Designing a minibinder against an AraC/XylS-type helix-turn-helix domain

How do you grip a protein surface where charged and greasy side chains sit side by side? Covering hydrophobic groups is usually favorable, but burying a charge without a partner is costly. That is the problem posed by this largely helical site on an HTH araC/xylS-type domain-containing protein from Hyphomicrobiales.

The target: MGANERRVERLAGLIHQHFRTRQPAGFYARQLGISPTHLNRIVREVTGFSTHELIARKRVEEAKRALVFTTATVQEIGFGLGFADPAYFSRFFLQRTGMTPRAYRSAETAKLAQFAPNG

The starting binder, with 72 residues: MPLTPEEKEWRERKKKLKKLKKEIEKVIKKFNPKVQEYIKEWMKGGVGTPEEAEEFIEFLKAQKKKLKRLAQ

This is the structural model for those sequences.
């Protein structure tokens, strides 16, 4: 694995640590000791996405996990992901996934119920 | 030949992730195979770092009641 791939893996860890506080890409560049321009270049080279897009993708995945595997309300999930406004969280999730948080939860829960075995 | 500190860290992180993914598989083994398969498929998109794996293990342990119902 090349040096840029290791830097992107370190970035992923930092994003996990900080995604709830809505840090800009410049914050992550400072943590890695490189310029924002350099960070954006290596992230695009390795992943095909901007740093901002990686952060957004992380939030979507964490929202999906909470919706499927917890009983937390949509509002509680939004607050836990760092959204101050639950309506904005719902629109963000809809834009990213094509489904509202509630609809996503219902569909995935119904999928799991169909896997309930006779034995 | 000695590894740089950065290369050592990366290797340790990869080893840790592998161990944690095995731990996740152990945690889910008590559920029916269809639920295990669903969780494994979800992991492909949602668990790519040791930090994510650690959080997911704690999550699964905390949500045992809901997952047990689905395992029925």
């Amino acid at each position: 694995m090349g040096a840029n791939e290791r830097r992107v893996e370190r970035l992923a860890g930092l994003i996990h640590q900080h995604f709830r506080t809505r840090q800009p890409a410049g914050f992550y560049a400072r943590q890695l000791g490189i310029s924002p321009t350099h960070l954006n270049r290596i992230v695009r080279e390795v992943t095909g996405f901007s740093t901002h897009e990686l952060i957004a993708r992380k939030r979507v995945e964490e929202a999906k996990r909470a919706l499927v595997f917890t009983t937390a309300t949509v509002q509680e999930i939004g607050f836990g992901l760092g959204f101050a406004d639950p309506a904005y969280f719902s629109r963000f999730f809809l834009q990213r996934t094509g489904m509202t948080p509630r609809a996503y939860r219902s569909a995935e829960t119904a999928k799991l119920a169909q896997f309930a075995p006779n034995g | 030949m000695p590894l740089t500190p950065e290369e050592k860290e990366w290797r340790e992180r990869k080893k840790k992730l592998k161990k944690l993914k095995k731990e996740i598989e152990k945690v889910i083994k008590k559920f029916n195979p269809k639920v295990q398969e669903y969780i494994k498929e979800w992991m492909k998109g949602g668990v790519g770092t040791p930090e994510e794996a650690e959080e997911f293990i704690e999550f699964l342990k905390a949500q045992k009641k809901k997952l047990k119902r689905l395992a029925q």

All structures and binding outcomes here are computed, and none is measured. Each design mutates the incumbent, the best binder so far. The starting binder has no reliably predicted position on the target, so its contacts are unknown.

1. The first design, p.Glu7Asp, shortens an acidic side chain in the binder's first helix. It is predicted to perform like the incumbent. The charge is unchanged and the binding mode remains uncertain, so the starting sequence stays.

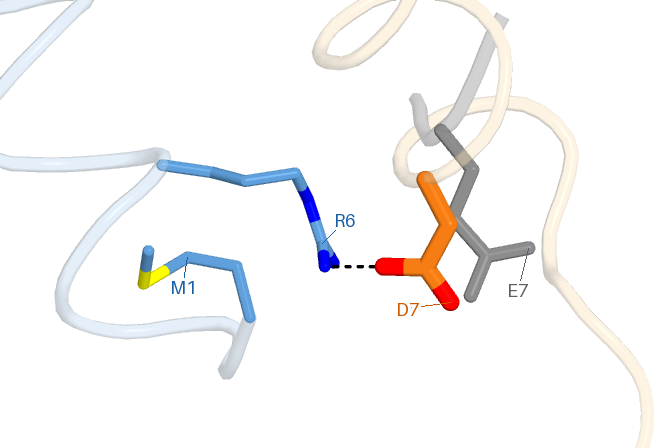
The p.Glu7Asp site near target Met1 and Arg6, with the old side chain gray, the new one orange and target residues blue. Throughout, dashed lines are the polar contacts of just the one model drawn; the text goes by what most predictions agree on, which may be fewer bonds.

2. Next, p.Glu52Leu and p.Glu55Ile replace two third-helix acids, neither with known contacts, with hydrophobic residues. As far as predicted binding goes, the pair is detrimental and is dropped. No dependable pose emerges to explain why, and neither mutation can be blamed alone.

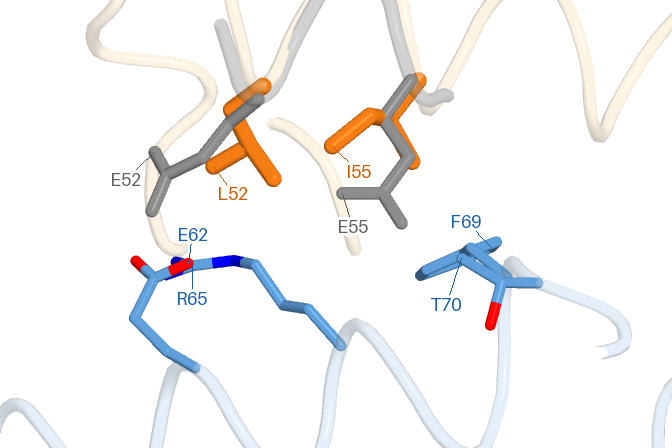
The p.Glu52Leu and p.Glu55Ile sites with target Glu62, Arg65, Phe69 and Thr70, the old binder overlaid on the new pose.

3. Introducing p.Arg13Leu removes a positive charge with no established partner from the first helix. Predicted affinity decreases, so the arginine stays. With the complex still unresolved, contacts offer no explanation.

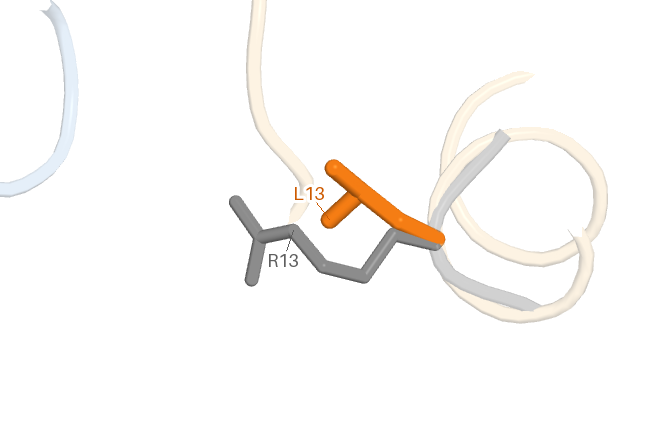
The p.Arg13Leu site, with the old binder overlaid on the new pose and no target residue close enough to draw.

4. With p.Phe56Leu, a third-helix aromatic ring of unknown role becomes a smaller branched chain. The design is predicted to match the incumbent, which stays. Its placement is just as uncertain.

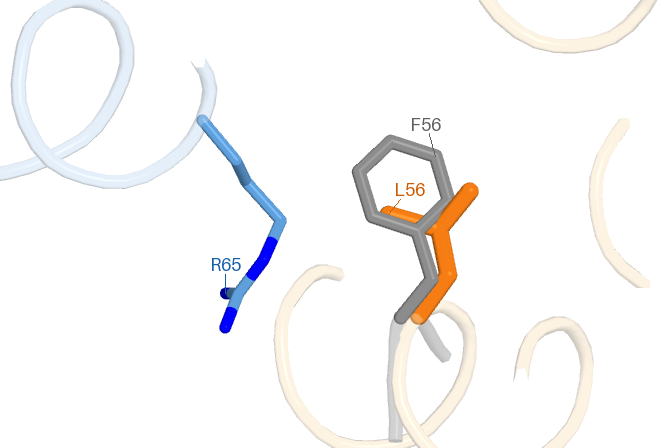
The p.Phe56Leu site beside target Arg65.

5. In the second helix, p.Trp42Tyr exchanges an indole, whose contacts are also unknown, for a phenol. For modelled binding the swap is neutral, and it is not kept. Without a trustworthy pose, the tie says little about what this position prefers.

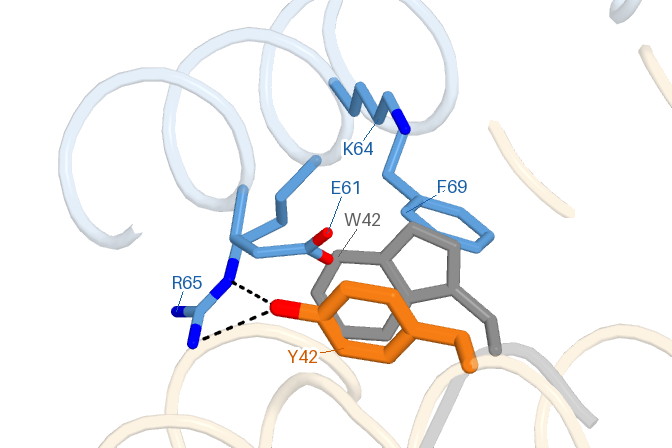
The p.Trp42Tyr site with target Glu61, Lys64, Arg65 and Phe69.

6. Near the end of the third helix, p.Leu70Met puts a more flexible hydrophobic chain at another position without assigned contacts. Predicted affinity is about unchanged. The binder still finds no convincing place to sit, and the incumbent remains.

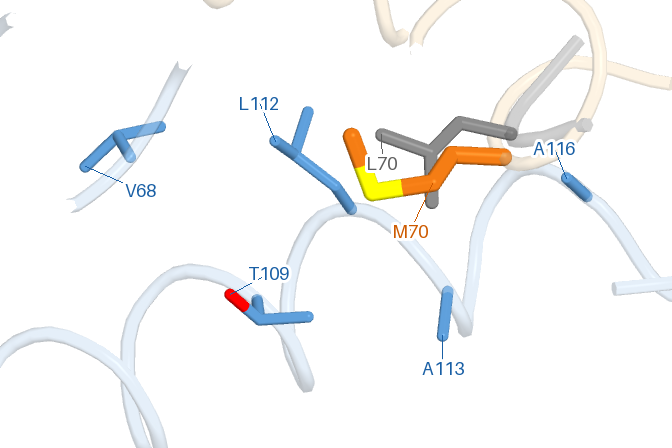
The p.Leu70Met site with target Val68, Thr109 and Leu112.

7. The mutation p.Gln63Phe replaces a polar third-helix amide, with no known partner, with an aromatic ring. This design is predicted to outperform the incumbent by a wide margin and takes its place. A confident pose appears: binder Phe63 packs against target Phe69 and Leu112, and its backbone hydrogen-bonds to that of Phe69. The likely reason is that a hydrophobic side chain covers this greasy patch better than glutamine, anchoring the helix.

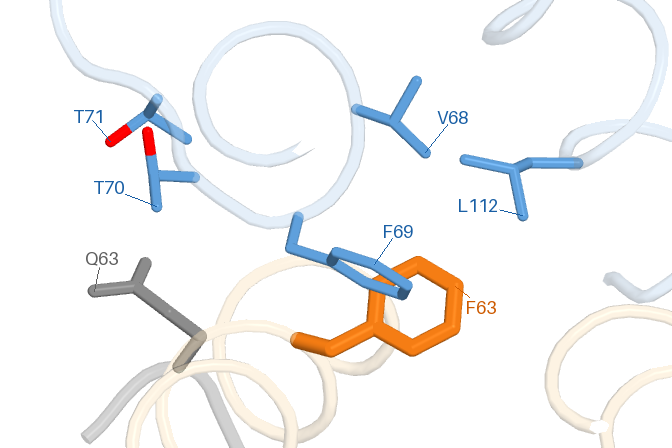
The p.Gln63Phe site with target Val68, Phe69, Thr70, Thr71 and Leu112.

8. Now p.Val35Glu and p.Ala71Asn arrive together. Binder Val35, in the second helix, rests on target Phe115, while Ala71, at the tip of the third, grazes target Pro117. The pair is detrimental to predicted binding and is discarded. The new residues pack against those same partners, but binder Tyr38 loses target Val68, among other shifts. Putting a charge against a phenyl ring may be costly, though the two mutations are not separated.

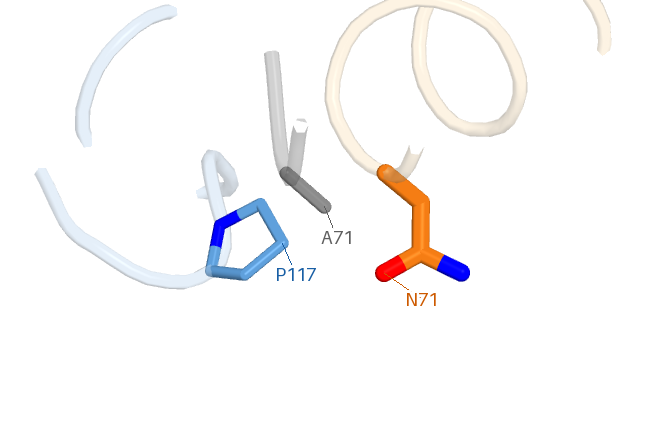
The p.Ala71Asn site beside target Pro117, with the old binder overlaid on the new pose.

9. The subject of p.Lys66Arg is a third-helix lysine that hydrogen-bonds to the backbone of target Leu67, Val68 and Thr70, close to the like-charged Arg105. The swap sharply decreases predicted affinity, so lysine stays. Arginine keeps the Thr70 bond and adds one to target Thr109, but loses those to Leu67 and Val68. Lysine's compact ammonium group probably fits this cluster of backbone carbonyls in a way that a broad, flat guanidinium cannot.

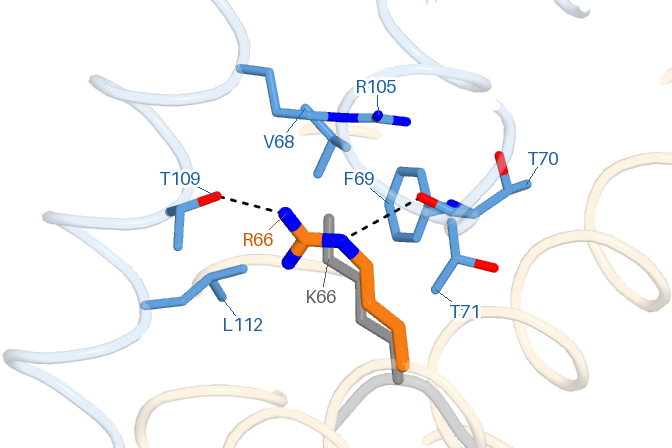
The p.Lys66Arg site with target Val68, Thr70, Thr71, Arg105 and Thr109.

10. This design combines p.Glu6Tyr and p.Ala71Val. Binder Glu6, in the first helix, forms a salt bridge with target Arg7, and Ala71 only brushes target Pro117. The design is predicted to underperform the incumbent and is set aside. Tyr6 merely packs against Arg7, Val71 meets target Ala116, and binder Trp10 loses its hydrogen bond to target Glu9. Those lost polar contacts could explain it, but so could extra bulk at position 71.

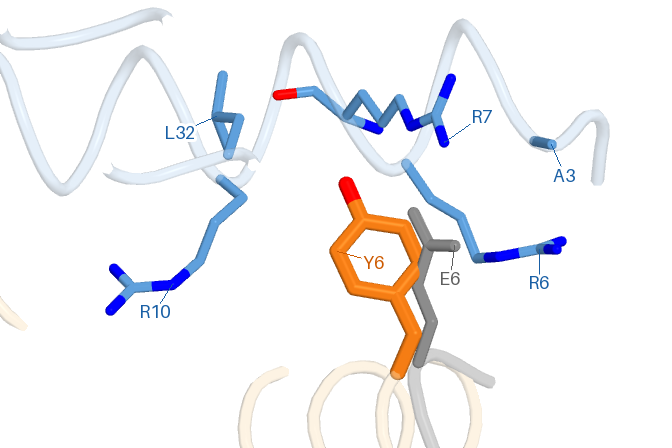
The p.Glu6Tyr site with target Arg6, Arg7 and Arg10.

11. Together, p.Phe59Leu and p.Phe63Ile remove two third-helix rings. Binder Phe59 lies against target Arg65, Ala66, Phe69 and Thr70, and Phe63 against target Phe69 and Leu112. For predicted binding the pair is neutral, so the incumbent stays. Leu59 keeps Arg65 and Phe69, while Ile63 keeps Phe69 without the backbone hydrogen bond. Hydrophobic cover on Phe69 seems to matter more than aromaticity, though a new salt bridge from binder Glu55 to target Lys58 may compensate.

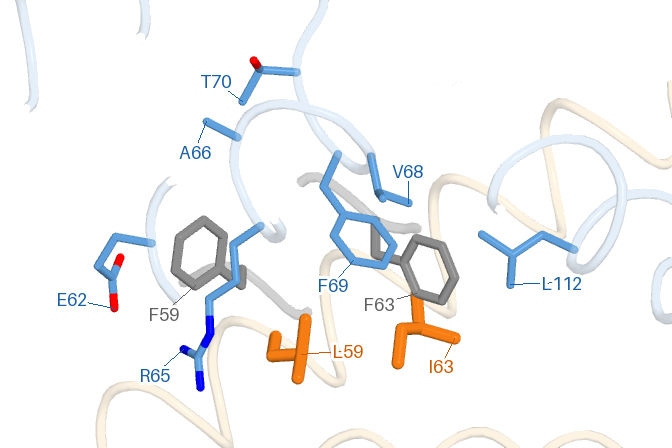
The p.Phe59Leu and p.Phe63Ile sites with target Arg65, Ala66, Phe69, Thr70 and Leu112.

12. Introducing p.Phe59Tyr adds a hydroxyl to the ring lying across target Arg65, Ala66, Phe69 and Thr70. Predicted affinity increases, making this the incumbent. Tyr59 preserves that packing and hydrogen-bonds to target Glu62, although salt bridges to target Arg6 and Arg20 disappear elsewhere. Tyrosine plausibly suits a spot where a hydrophobic patch borders an acid.

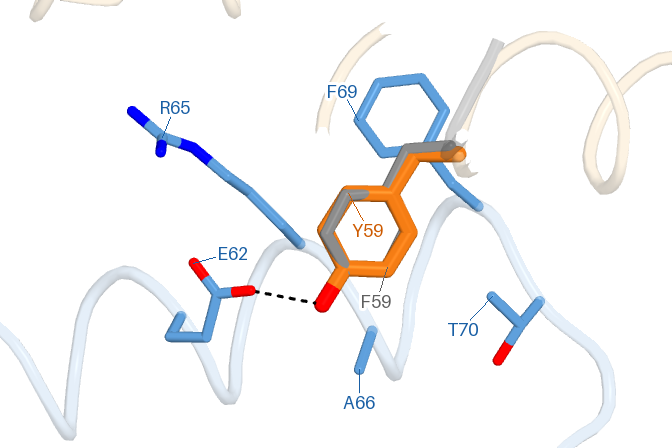
The p.Phe59Tyr site with target Glu62, Arg65, Ala66, Phe69 and Thr70.

13. With p.Tyr59Asp, a short acid replaces the ring that spans this patch and bonds to target Glu62. The design is predicted to fall behind the incumbent, so tyrosine stays. Asp59 gains a salt bridge with target Arg65 and still touches Phe69, but gives up Glu62, Ala66 and Thr70. The ion pair apparently cannot repay the cost of placing a charge on a hydrophobic surface near another acid.

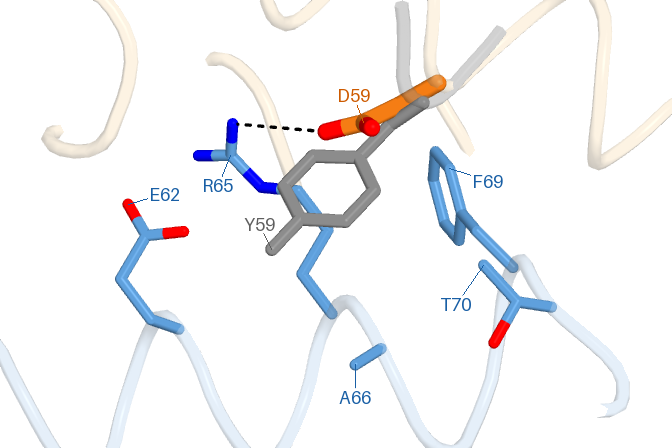
The p.Tyr59Asp site with target Glu62, Arg65, Ala66, Phe69 and Thr70.

14. Next come p.Trp42Met and p.Glu55Ser. Binder Trp42 packs against target Lys64, Arg65, Val68, Phe69 and Tyr104, while Glu55 hydrogen-bonds to target His16 but sits near the like-charged Glu62. The pair is beneficial for predicted binding, and both are carried forward. Met42 keeps that packing apart from Tyr104 and adds a backbone hydrogen bond to Arg65. Ser55 bonds to both His16 and Glu62. Relieved repulsion and a more adaptable hydrophobic chain could each contribute, so the credit cannot be divided.

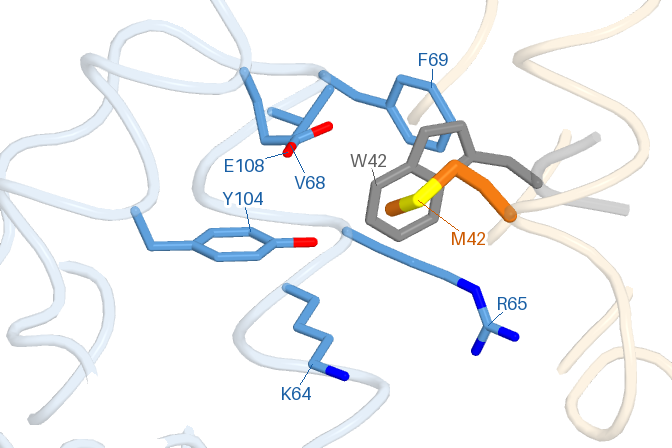
The p.Trp42Met site with target Lys64, Arg65, Val68, Phe69 and Tyr104.

15. In the first helix, p.Lys14Ala removes a lysine that forms a salt bridge with target Glu9. Predicted affinity stays about the same, and the mutation is not adopted. Ala14 makes no lasting contact, but binder Arg13 now pairs with Glu9, probably standing in for the lysine.

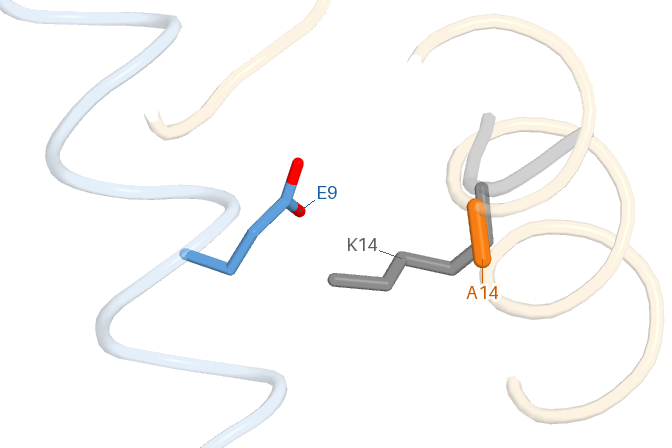
The p.Lys14Ala site beside target Glu9.

16. The mutation p.Phe63Tyr adds a hydroxyl to the ring seated on target Phe69 and Leu112. The design is predicted to perform like the incumbent, which remains. Tyr63 keeps its packing and backbone bond with Phe69, while binder Val35 takes over Leu112. The hydroxyl finds no hydrogen-bond partner on the target, which may be why it adds nothing.

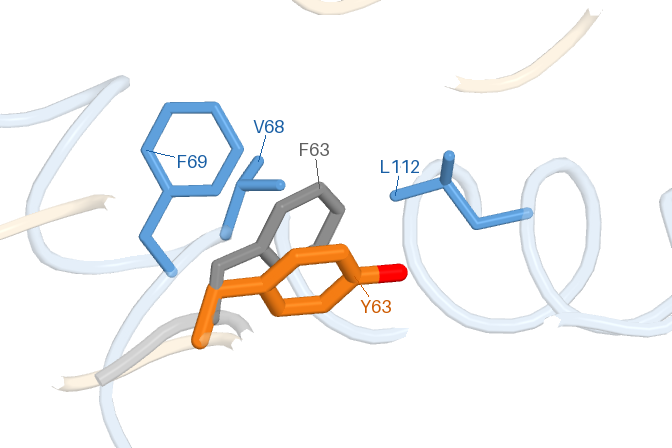
The p.Phe63Tyr site with target Val68, Phe69 and Leu112.

17. This design pairs p.Tyr38Phe with p.Leu67Phe. Binder Tyr38, in the second helix, packs against target Val68, Glu108 and Leu112 and hydrogen-bonds to Glu108. Binder Leu67, in the third, touches target Leu112. For modelled binding the pair is neutral and is not kept. Phe38 loses the hydrogen bond but adds target Phe115 to its packing, and Phe67 shifts to target Ala116. The gains and losses may simply cancel.

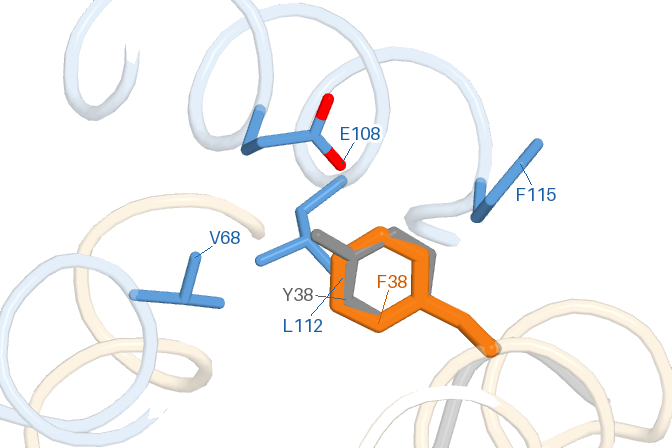
The p.Tyr38Phe site with target Val68, Glu108, Leu112 and Phe115.

18. Here p.Lys44Asp reverses a binder loop charge that skims target Arg65, and p.Tyr59Leu removes the ring that covers target Phe69 and bonds to Glu62. Predicted affinity is essentially unchanged, so the incumbent stays. Asp44 has no steady partner, and Leu59 packs against only Arg65 and Phe69. Tyrosine's hydrogen bond therefore looks dispensable here, perhaps because binder Ser55 also serves Glu62, although Asp44 could be masking a loss.

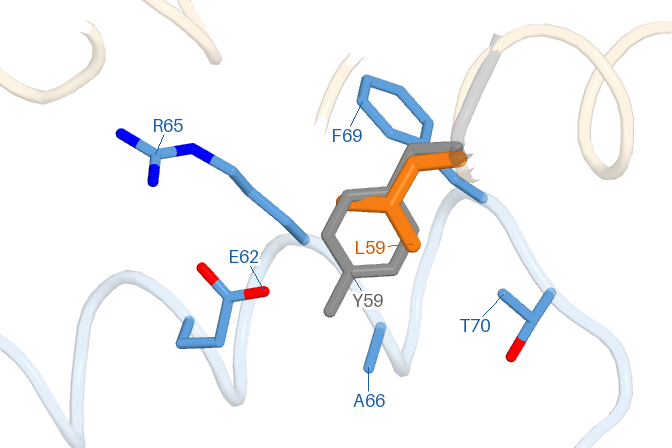
The p.Tyr59Leu site with target Glu62, Arg65, Ala66, Phe69 and Thr70.

19. With p.Leu67Arg, a long charged chain replaces the leucine touching target Leu112. The design is predicted to tie with the incumbent and is not adopted. Arg67 hydrogen-bonds to the backbone of target Ala116 and Gly119, while binder Asn32 loses its bond to target Phe115. As with phenylalanine earlier, this position seems able to trade one contact for another.

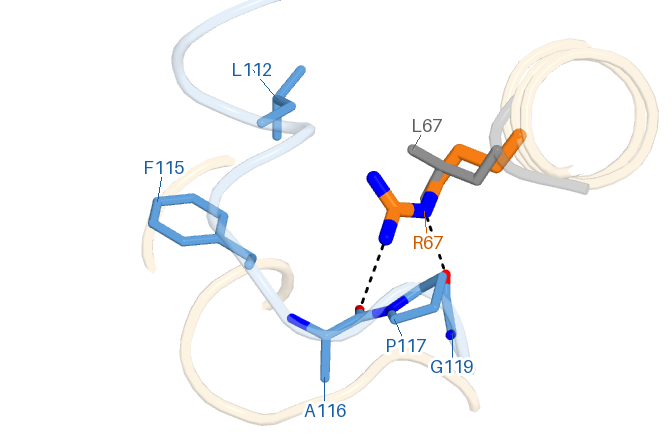
The p.Leu67Arg site with target Leu112, Phe115, Ala116 and Gly119.

The best binder overall is design 14, carrying p.Trp42Met, p.Glu55Ser, p.Phe59Tyr and p.Gln63Phe. It has a confidently modelled interface and is predicted to bind far better than the starting sequence.

Its sequence: MPLTPEEKEWRERKKKLKKLKKEIEKVIKKFNPKVQEYIKEMMKGGVGTPEEAESFIEYLKAFKKKLKRLAQ

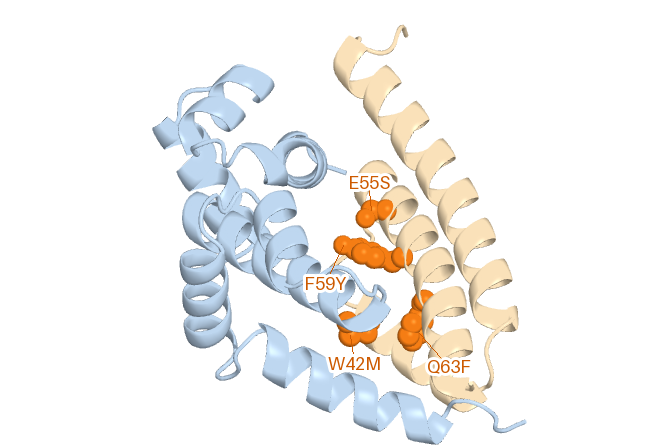
The final complex, with the target pale blue, the binder pale orange and side chains that differ from the start shown as orange spheres.

What does this target want? Above all, the predictions favor hydrophobic cover on target Phe69, supplied by binder positions 42, 56, 59 and 63. Position 63 brings the large gain with phenylalanine, and tolerates tyrosine or, alongside Leu59, isoleucine. Position 59 needs a sizeable uncharged side chain: tyrosine improves on phenylalanine, and leucine holds up in combinations. Binder Val35 and Tyr38 extend the cover to target Val68, Leu112 and Phe115.

Around that core, the predictions favor well-fitted polar groups: lysine at binder position 66 against the target backbone, and a small hydrogen-bonding serine at 55 between target His16 and Glu62, seen only together with Met42. Binder positions 14 and 67 appear forgiving.

The clearest things to avoid, by these predictions, are arginine at 66, aspartate at 59 and a return to glutamine at 63. An acid at 35, loss of the acid at 6 and larger residues at 71 are also suspect, though each appears only in a double mutant.